Client: The target is proteasome chaperone 3 from Cyberlindnera fabianii: MSLNATKTITEVLQGREISVQSVDFADKHLLFVRVDGEADTTFDVKAPDANTMLQLQLGGQSAAEDFTCEKTCLIGQNTNLKLGIAVNQIAKVLYTNSESRNLVISISSKLFASPSSGNEFETLVDLLQLVKRVIT

The starting binder is this nanobody: QVKLQESGGGLVQPGGSLRLSCASSVPISIFALMGWYRQAPGKQRELVAGITDDGNTGYADSVKGRFTISRDDAKNTVFLQMNSLTTEDTAVYYCNALDRRGGSYRSYWGQGTQVTVSS

Co-folded model of the target and the binder:
């Protein structure tokens, strides 16, 4: 069993401490998205099929715009639609940037407070940039 | 153990042609996707052309019409025919293969072959 590379970036985004940790395995990529040190929901995400992967990596705009990942909730509640959308966007960032492995992502439901907070879109945009920095 | 070995690189004048080969130590039929990437000095590695196990191909816009990817399963080899080369095609070219046995992908890379387009 080999030791795997790990990279973590932590920043304060929208007033909260958010960290993204990436751990590389030979056959999967692990991501942790923590808010104030916690993550409570884990998804297993299957890598896209070969034709979708080819189009995403060649920069096909239609494939990226229509991308929906296949995911299974392993831990936590699968009723949080906003987390599902965030996981789909994170997966798109990975697979557009040459990722080929299945993804296991542990993510905090605290990213998305009450719908009336008004910060959720900005949080997602900032999170995706942070993910991109951690995987490059 | 999977090994990929590129060959066919070299020095060529603008307008010339080269054919790259990627020989695999295992049958290439096991790979869901094989492709050619290139990396020029100071630039990120980019996918140039790919071919799936069901025969679909794709090309980066910068090489469409000039490059052709093909496979010969009997020889365990994937080829990249490069025509009408320009100095912008100068890079190290890498072969990549994705093995999806068991429902997960594993990526294998060759060591690369240098292509230099210069007068």
């Amino acid at each position: 069993m080999s030791l795997n590379a790990t990279k973590t970036i932590t920043e304060v985004l929208q007033g909260r401490e958010i960290s993204v940790q990436s751990v590389d395995f030979a056959d999967k990529h692990l991501l942790f998205v923590r808010v104030d040190g916690e993550a409570d929901t884990t998804f297993d995400v299957k890598a896209p099929d070969a034709n979708t992967m080819l189009q995403l990596q060649l920069g096909g705009q239609s494939a990226a715009e229509d991308f929906t990942c296949e995911k299974t909730c392993l831990i936590g509640q699968n009723t949080n639609l906003k987390l599902g959308i965030a996981v789909n966007q994170i997966a798109k960032v990975l697979y557009t940037n040459s990722e080929s492995r299945n993804l296991v992502i542990s993510i905090s439901s605290k990213l998305f407070a009450s719908p009336s907070s008004g910060n959720e879109f900005e949080t997602l945009v900032d999170l995706l940039q942070l993910v991109k920095r951690v995987i490059t | 153990q999977v090994k990929l070995q590129e060959s066919g690189g070299g020095l060529v004048q603008p307008g010339g042609s080269l054919r790259l080969s990627c020989a695999s130590s295992v049958p290439i039929s096991i790979f869901a996707l094989m492709g050619w990437y290139r990396q020029a000095p100071g630039k990120q590695r980019e996918l140039v052309a790919g071919i799936t196990d069901d025969g679909n191909t794709g090309y980066a816009d910068s090489v469409k019409g000039r490059f052709t990817i093909s496979r010969d399963d009997a020889k365990n080899t994937v080829f990249l025919q490069m025509n009408s080369l320009t100095t912008e095609d100068t890079a190290v070219y890498y072969c990549n293969a994705l093995d999806r046995r068991g429902g997960s992908y594993r990526s294998y890379w060759g060591q690369g072959t240098q292509v230099t387009v210069s007068s």

Consultant: All structures and outcomes here are computed predictions, untested by experiment.

Client: Numbering sequentially along each chain, does R to Y at binder position 100 strengthen its hold on the target?

Consultant: Yes, it strengthens predicted binding. In CDR3, the arginine grazes target A50, while the tyrosine grazes target K46. Such faint contacts don't explain the gain. This variant becomes the parent sequence, the base for further swaps.

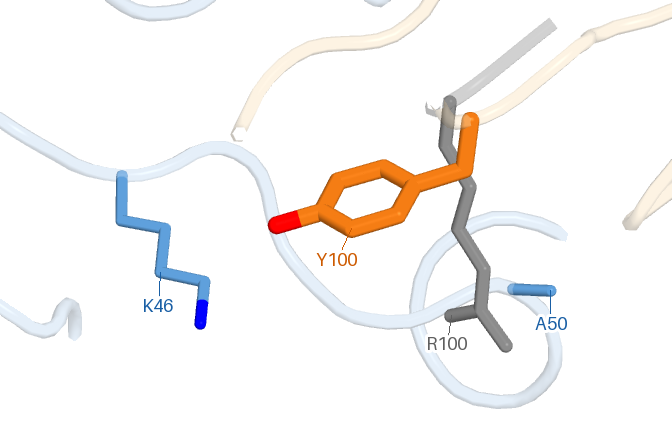
R to Y at position 100 near target K46 and A50, with the old side chain gray, the new one orange and target residues blue. The close-ups each come from a single predicted structure, whose polar contacts are dashed; the description keeps to bonds found in a majority of the models.

Client: Is binding impaired by G to L at position 103?

Consultant: Yes, predicted binding is badly impaired. Either residue hydrogen-bonds through its backbone to target N102, so the cause may lie in CDR3 needing glycine's flexibility.

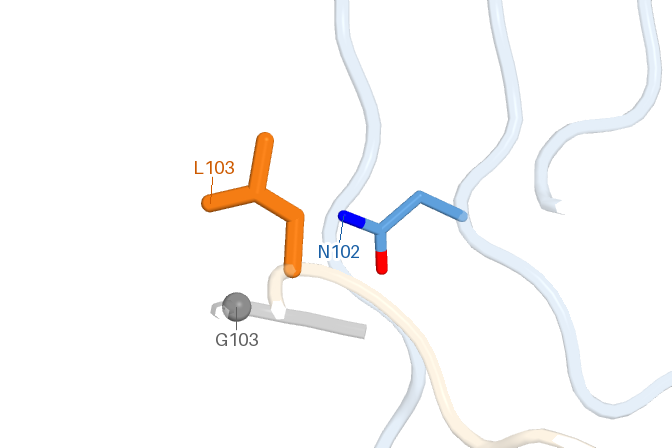
G to L at position 103, with target N102.

Client: With G to F at position 50 and Y to E at position 105, does the binder become less sticky?

Consultant: Yes, far less sticky in the prediction. Binder G50 in CDR2 skims target L54, while binder Y105 rests against target A47 and M53 and hydrogen-bonds to the backbone of target P48 and A50. The variant has no reliable placement. Crowding by phenylalanine or a charge in nonpolar surroundings could be responsible.

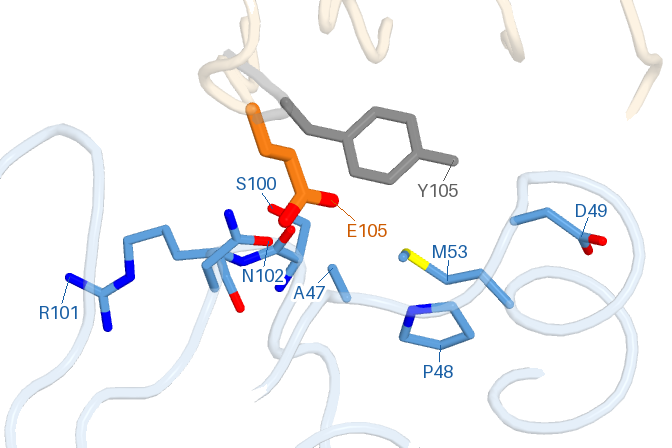
Y to E at position 105, overlaid on the parent sequence's pose, with target A47, P48 and M53.

Client: Would S to L at position 107 be a gain or a loss for binding?

Consultant: A large predicted loss. This CDR3 serine only brushes target S100, yet with leucine the binding arrangement becomes uncertain. There may be little room for a larger side chain.

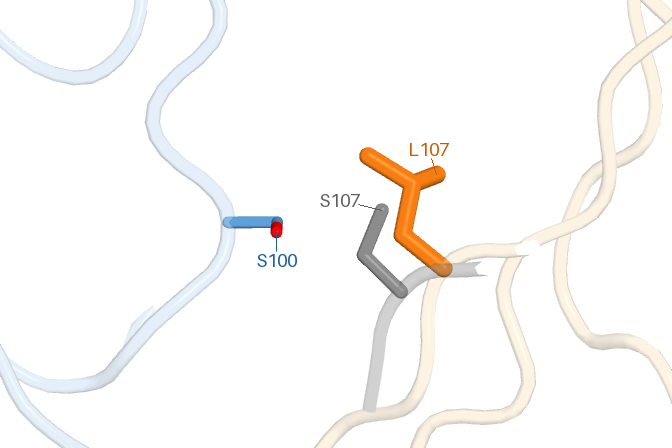
S to L at position 107, with target S100.

Client: Is the variant with G to L at position 58 worse at binding than the parent sequence?

Consultant: Yes, it is predicted to be far worse. The CDR2 glycine lightly touches target L54 and L58. Leucine might seem a natural partner for them, but the variant finds no convincing fit, perhaps for lack of space.

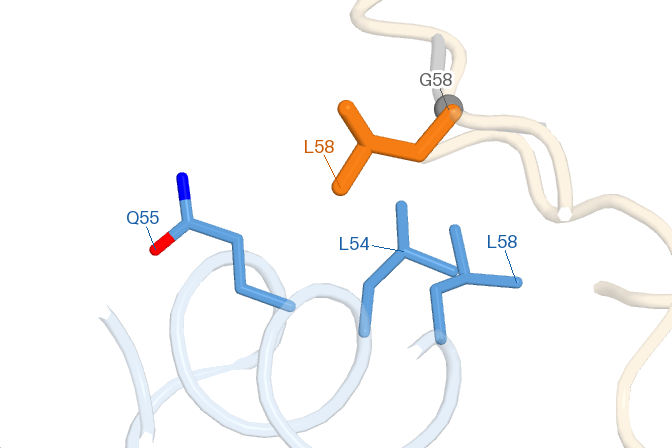
G to L at position 58, with target L54, Q55 and L58.

Client: Would G to F at position 50 with Y to Q at position 105 leave the binder binding any differently?

Consultant: Yes, much more weakly in the model, with no dependable pose. Glutamine is uncharged, so glutamate's charge cannot explain both results. Bulk beside target L54 or losing the ring against target A47 and M53 remains plausible.

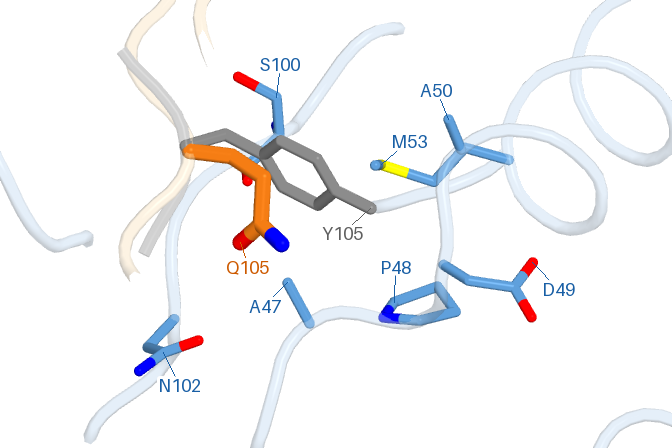
Y to Q at position 105, with target A47, P48, A50 and M53.

Client: Do T to V at position 52 and T to I at position 57 strengthen the binder's hold?

Consultant: Yes, they strengthen modelled binding. In CDR2, V52 keeps threonine's packing against target A50 and N51 and adds target L54, which binder residue 57 only grazes before and after. A methyl in place of a hydroxyl plausibly suits this nonpolar helix face, though neither swap is tested alone. Both join the parent sequence.

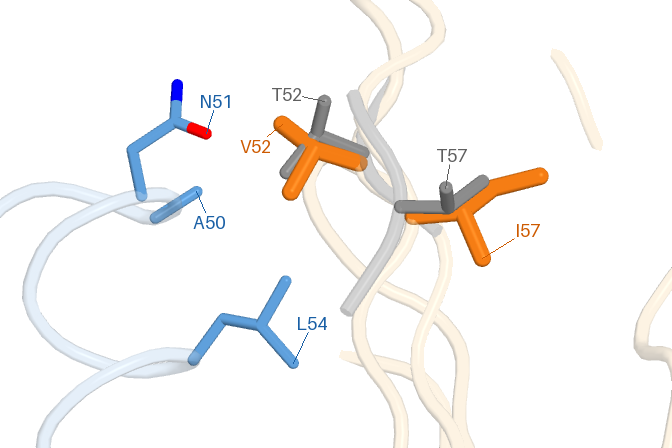
T to V at position 52 and T to I at position 57, with target A50, N51 and L54.

Client: Is binding impaired by S to N at position 104 with Y to V at position 105?

Consultant: Not at all; it's predicted to be enhanced. The serine hardly reaches target D27 and N102, whereas asparagine's longer amide hydrogen-bonds to both and packs against D27. Valine gives up tyrosine's contacts and leans on target S100. Meanwhile, binder Y100 gains a hydrogen bond to the target's P48 backbone and packs against its D49 and A50, apparently taking over part of the old tyrosine's role. Both swaps are carried forward.

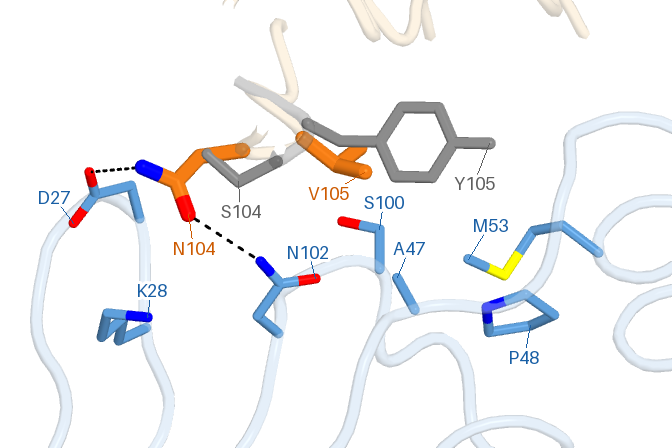
S to N at position 104 and Y to V at position 105, with target D27, M53, S100 and N102.

Client: With G to W at position 58 and N to T at position 104, does the binder become less sticky?

Consultant: Yes, it is expected to be far less sticky, and its placement is unclear. Tryptophan may crowd target L54 and L58, as suspected for leucine, while the shorter threonine may not bridge target D27 and N102.

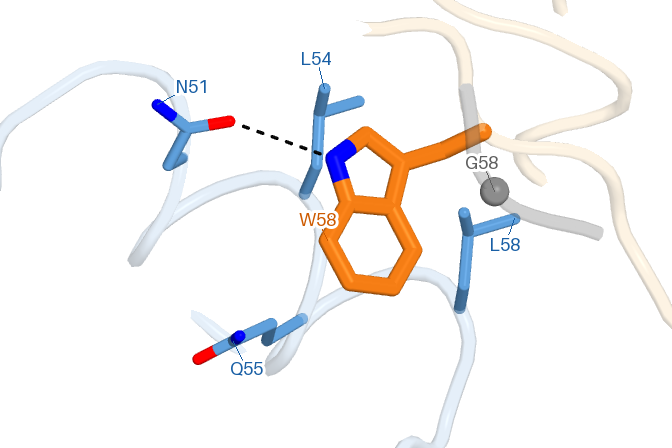
G to W at position 58, with target N51, L54, Q55 and L58.

Client: Would L to Y at position 33 with Y to K at position 100 be a gain or a loss?

Consultant: A predicted loss. In CDR1, tyrosine keeps leucine's contact with target M53 but loses target L54. Lysine retains the bond to the target's P48 backbone but not the ring's packing against its D49 and A50. New contacts elsewhere, with target T136 and M53, apparently don't offset these losses and others at binder V52, G103 and N104.

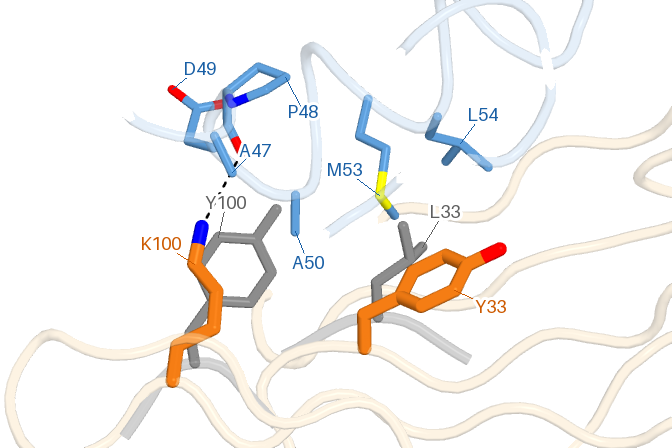
L to Y at position 33 and Y to K at position 100, with target P48, D49, A50, M53 and L54.

Client: Is the variant with L to F at position 98 and S to N at position 107 worse at binding than the parent sequence?

Consultant: Yes, it is computed to be much worse. In CDR3, phenylalanine keeps leucine's contact with target S100 and adds target M53, while asparagine sits more snugly against target S100 than serine does. Binder Y100 and V105 also gain packing, so the contacts don't explain the drop.

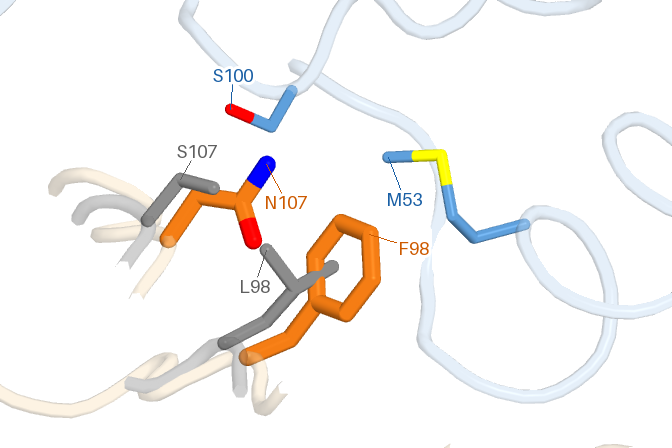
L to F at position 98 and S to N at position 107, with target M53 and S100.

Client: Would A to V at position 32 with G to R at position 103 make it bind any differently?

Consultant: Yes, more weakly, by prediction. Valine firms up a faint CDR1 contact with target A50, and arginine adds a salt bridge to target D44 while keeping the backbone bond to target N102. However, binder N104 loses its packing against target D27. Replacing the glycine may again disturb the loop.

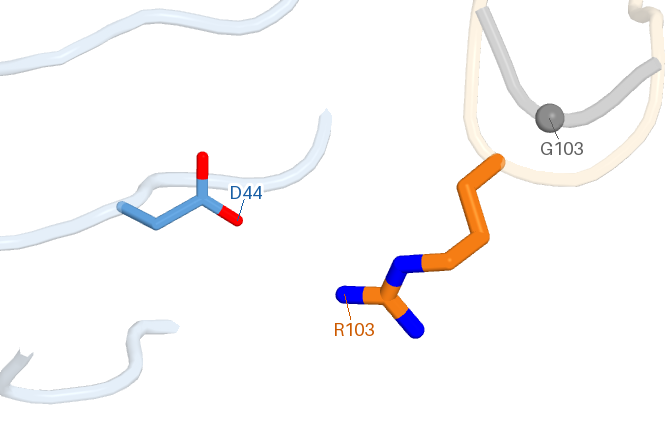
G to R at position 103, with target D44.

Client: Do Y to W at position 100 and V to I at position 105 strengthen the hold?

Consultant: No, predicted binding gets much weaker, and no trustworthy pose emerges. Both swaps keep similar chemistry but add bulk, suggesting that the tyrosine beside target D49 and A50, or the valine beside target S100, already fills its space.

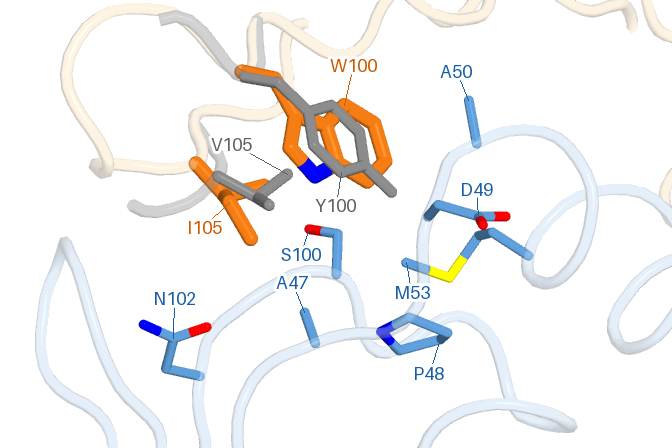
Y to W at position 100 and V to I at position 105, with target P48, D49, A50 and S100.

Client: Is binding impaired by L to V at position 33?

Consultant: Yes, modelled binding is impaired. The shorter valine meets target A50 instead of M53 and L54. Binder G103 also loses its bond to target N102, and binder N104 its packing against target D27. Since tyrosine likewise misses target L54, leucine's shape seems to matter.

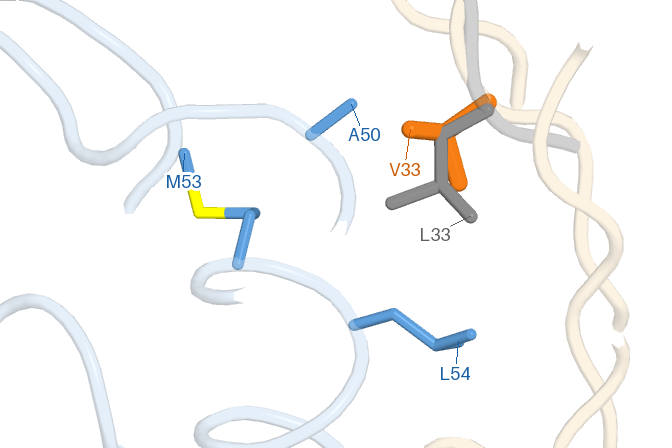
L to V at position 33, with target A50, M53 and L54.

Client: With Y to D at position 59 and L to S at position 98, does the binder become less sticky?

Consultant: Yes, less sticky in the model. Binder residue 59 in CDR2 grazes target L58 either way, but serine loses leucine's packing against target S100. Despite gains elsewhere, binder G103 and N104 lose contacts too, so the leucine may help brace CDR3.

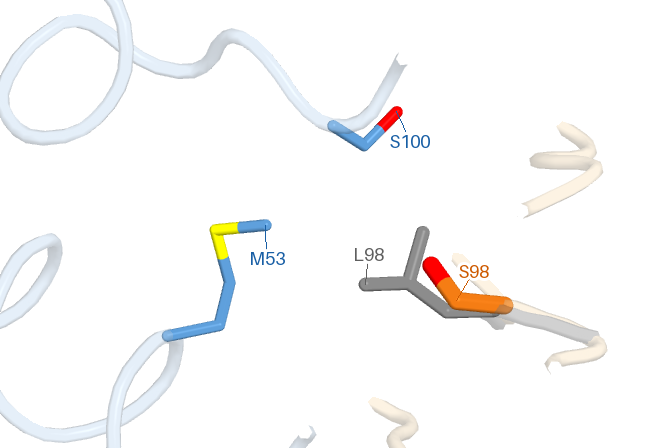
L to S at position 98, with target M53 and S100.

Client: Would Y to S at position 100 with S to K at position 107 be a gain or a loss?

Consultant: A large computed loss. Lysine gains a hydrogen bond to the target's S98 backbone, but serine keeps none of tyrosine's contacts with target P48, D49 and A50. Binder L33 also loses target M53, and binder N104 its bond to target N102. The missing ring, the longer side chain at 107, or both could be responsible.

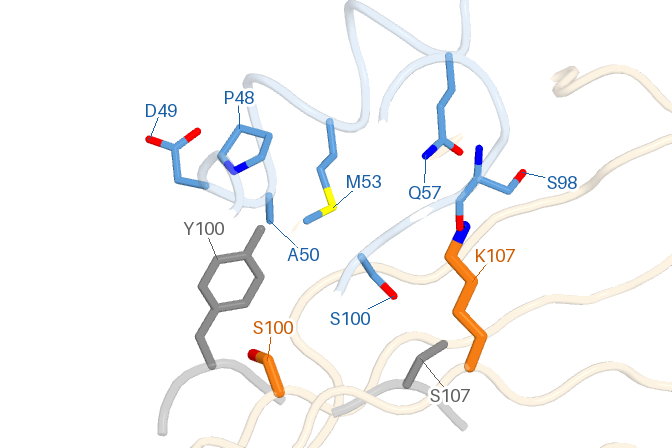
Y to S at position 100 and S to K at position 107, with target P48, D49, A50 and S98.

Client: Is the variant with V to T at position 52 and N to S at position 56 worse at binding than the parent sequence?

Consultant: No, it is predicted to be roughly equivalent. Serine preserves asparagine's hydrogen bond to target N51. Threonine loses the packing against target L54, and binder Y100 that against target A50, with little net effect, so valine seems dispensable here. The parent sequence stays.

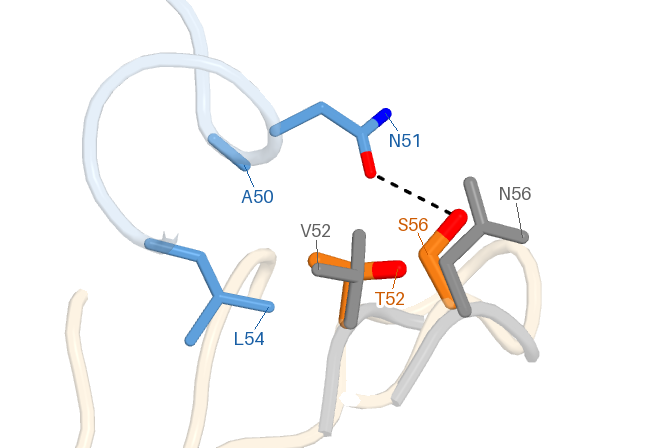
V to T at position 52 and N to S at position 56, with target A50, N51 and L54.

Client: Which design is best overall?

Consultant: The one combining R to Y at position 100, T to V at 52, T to I at 57, S to N at 104 and Y to V at 105. Its interface is confidently modelled, and its predicted binding is far better than the starting binder's.

Its sequence is: QVKLQESGGGLVQPGGSLRLSCASSVPISIFALMGWYRQAPGKQRELVAGIVDDGNIGYADSVKGRFTISRDDAKNTVFLQMNSLTTEDTAVYYCNALDYRGGNVRSYWGQGTQVTVSS

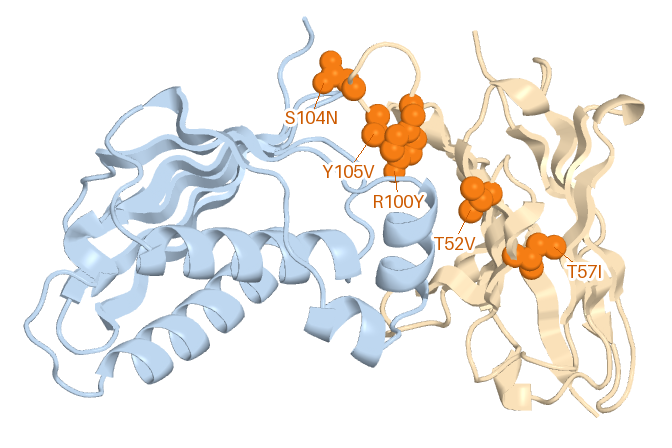
The final complex, with the target pale blue, the binder pale orange and side chains that differ from the start as orange spheres.

Client: What does this target want from a binder?

Consultant: The predictions favor medium-sized nonpolar side chains at binder positions 33, 47 and 52, covering the target's helical A50, M53, L54 and L58, though threonine seems tolerable at 52. Polar partners flank them: binder Y37 for target Q57, and binder D54 and N56 for target N51, with serine also bonding from 56. In CDR3, they favor tyrosine at 100 against target P48 through A50, glycine at 103, asparagine at 104 bridging target D27 and N102, and L98 and V105 beside target S100.

They disfavor enlarging binder G58, G103 or S107 and shortening binder L33. Paired swaps also caution against bulk at binder position 50 and replacing binder L98 or Y100. Extra contacts, even a salt bridge, do not ensure better predicted binding.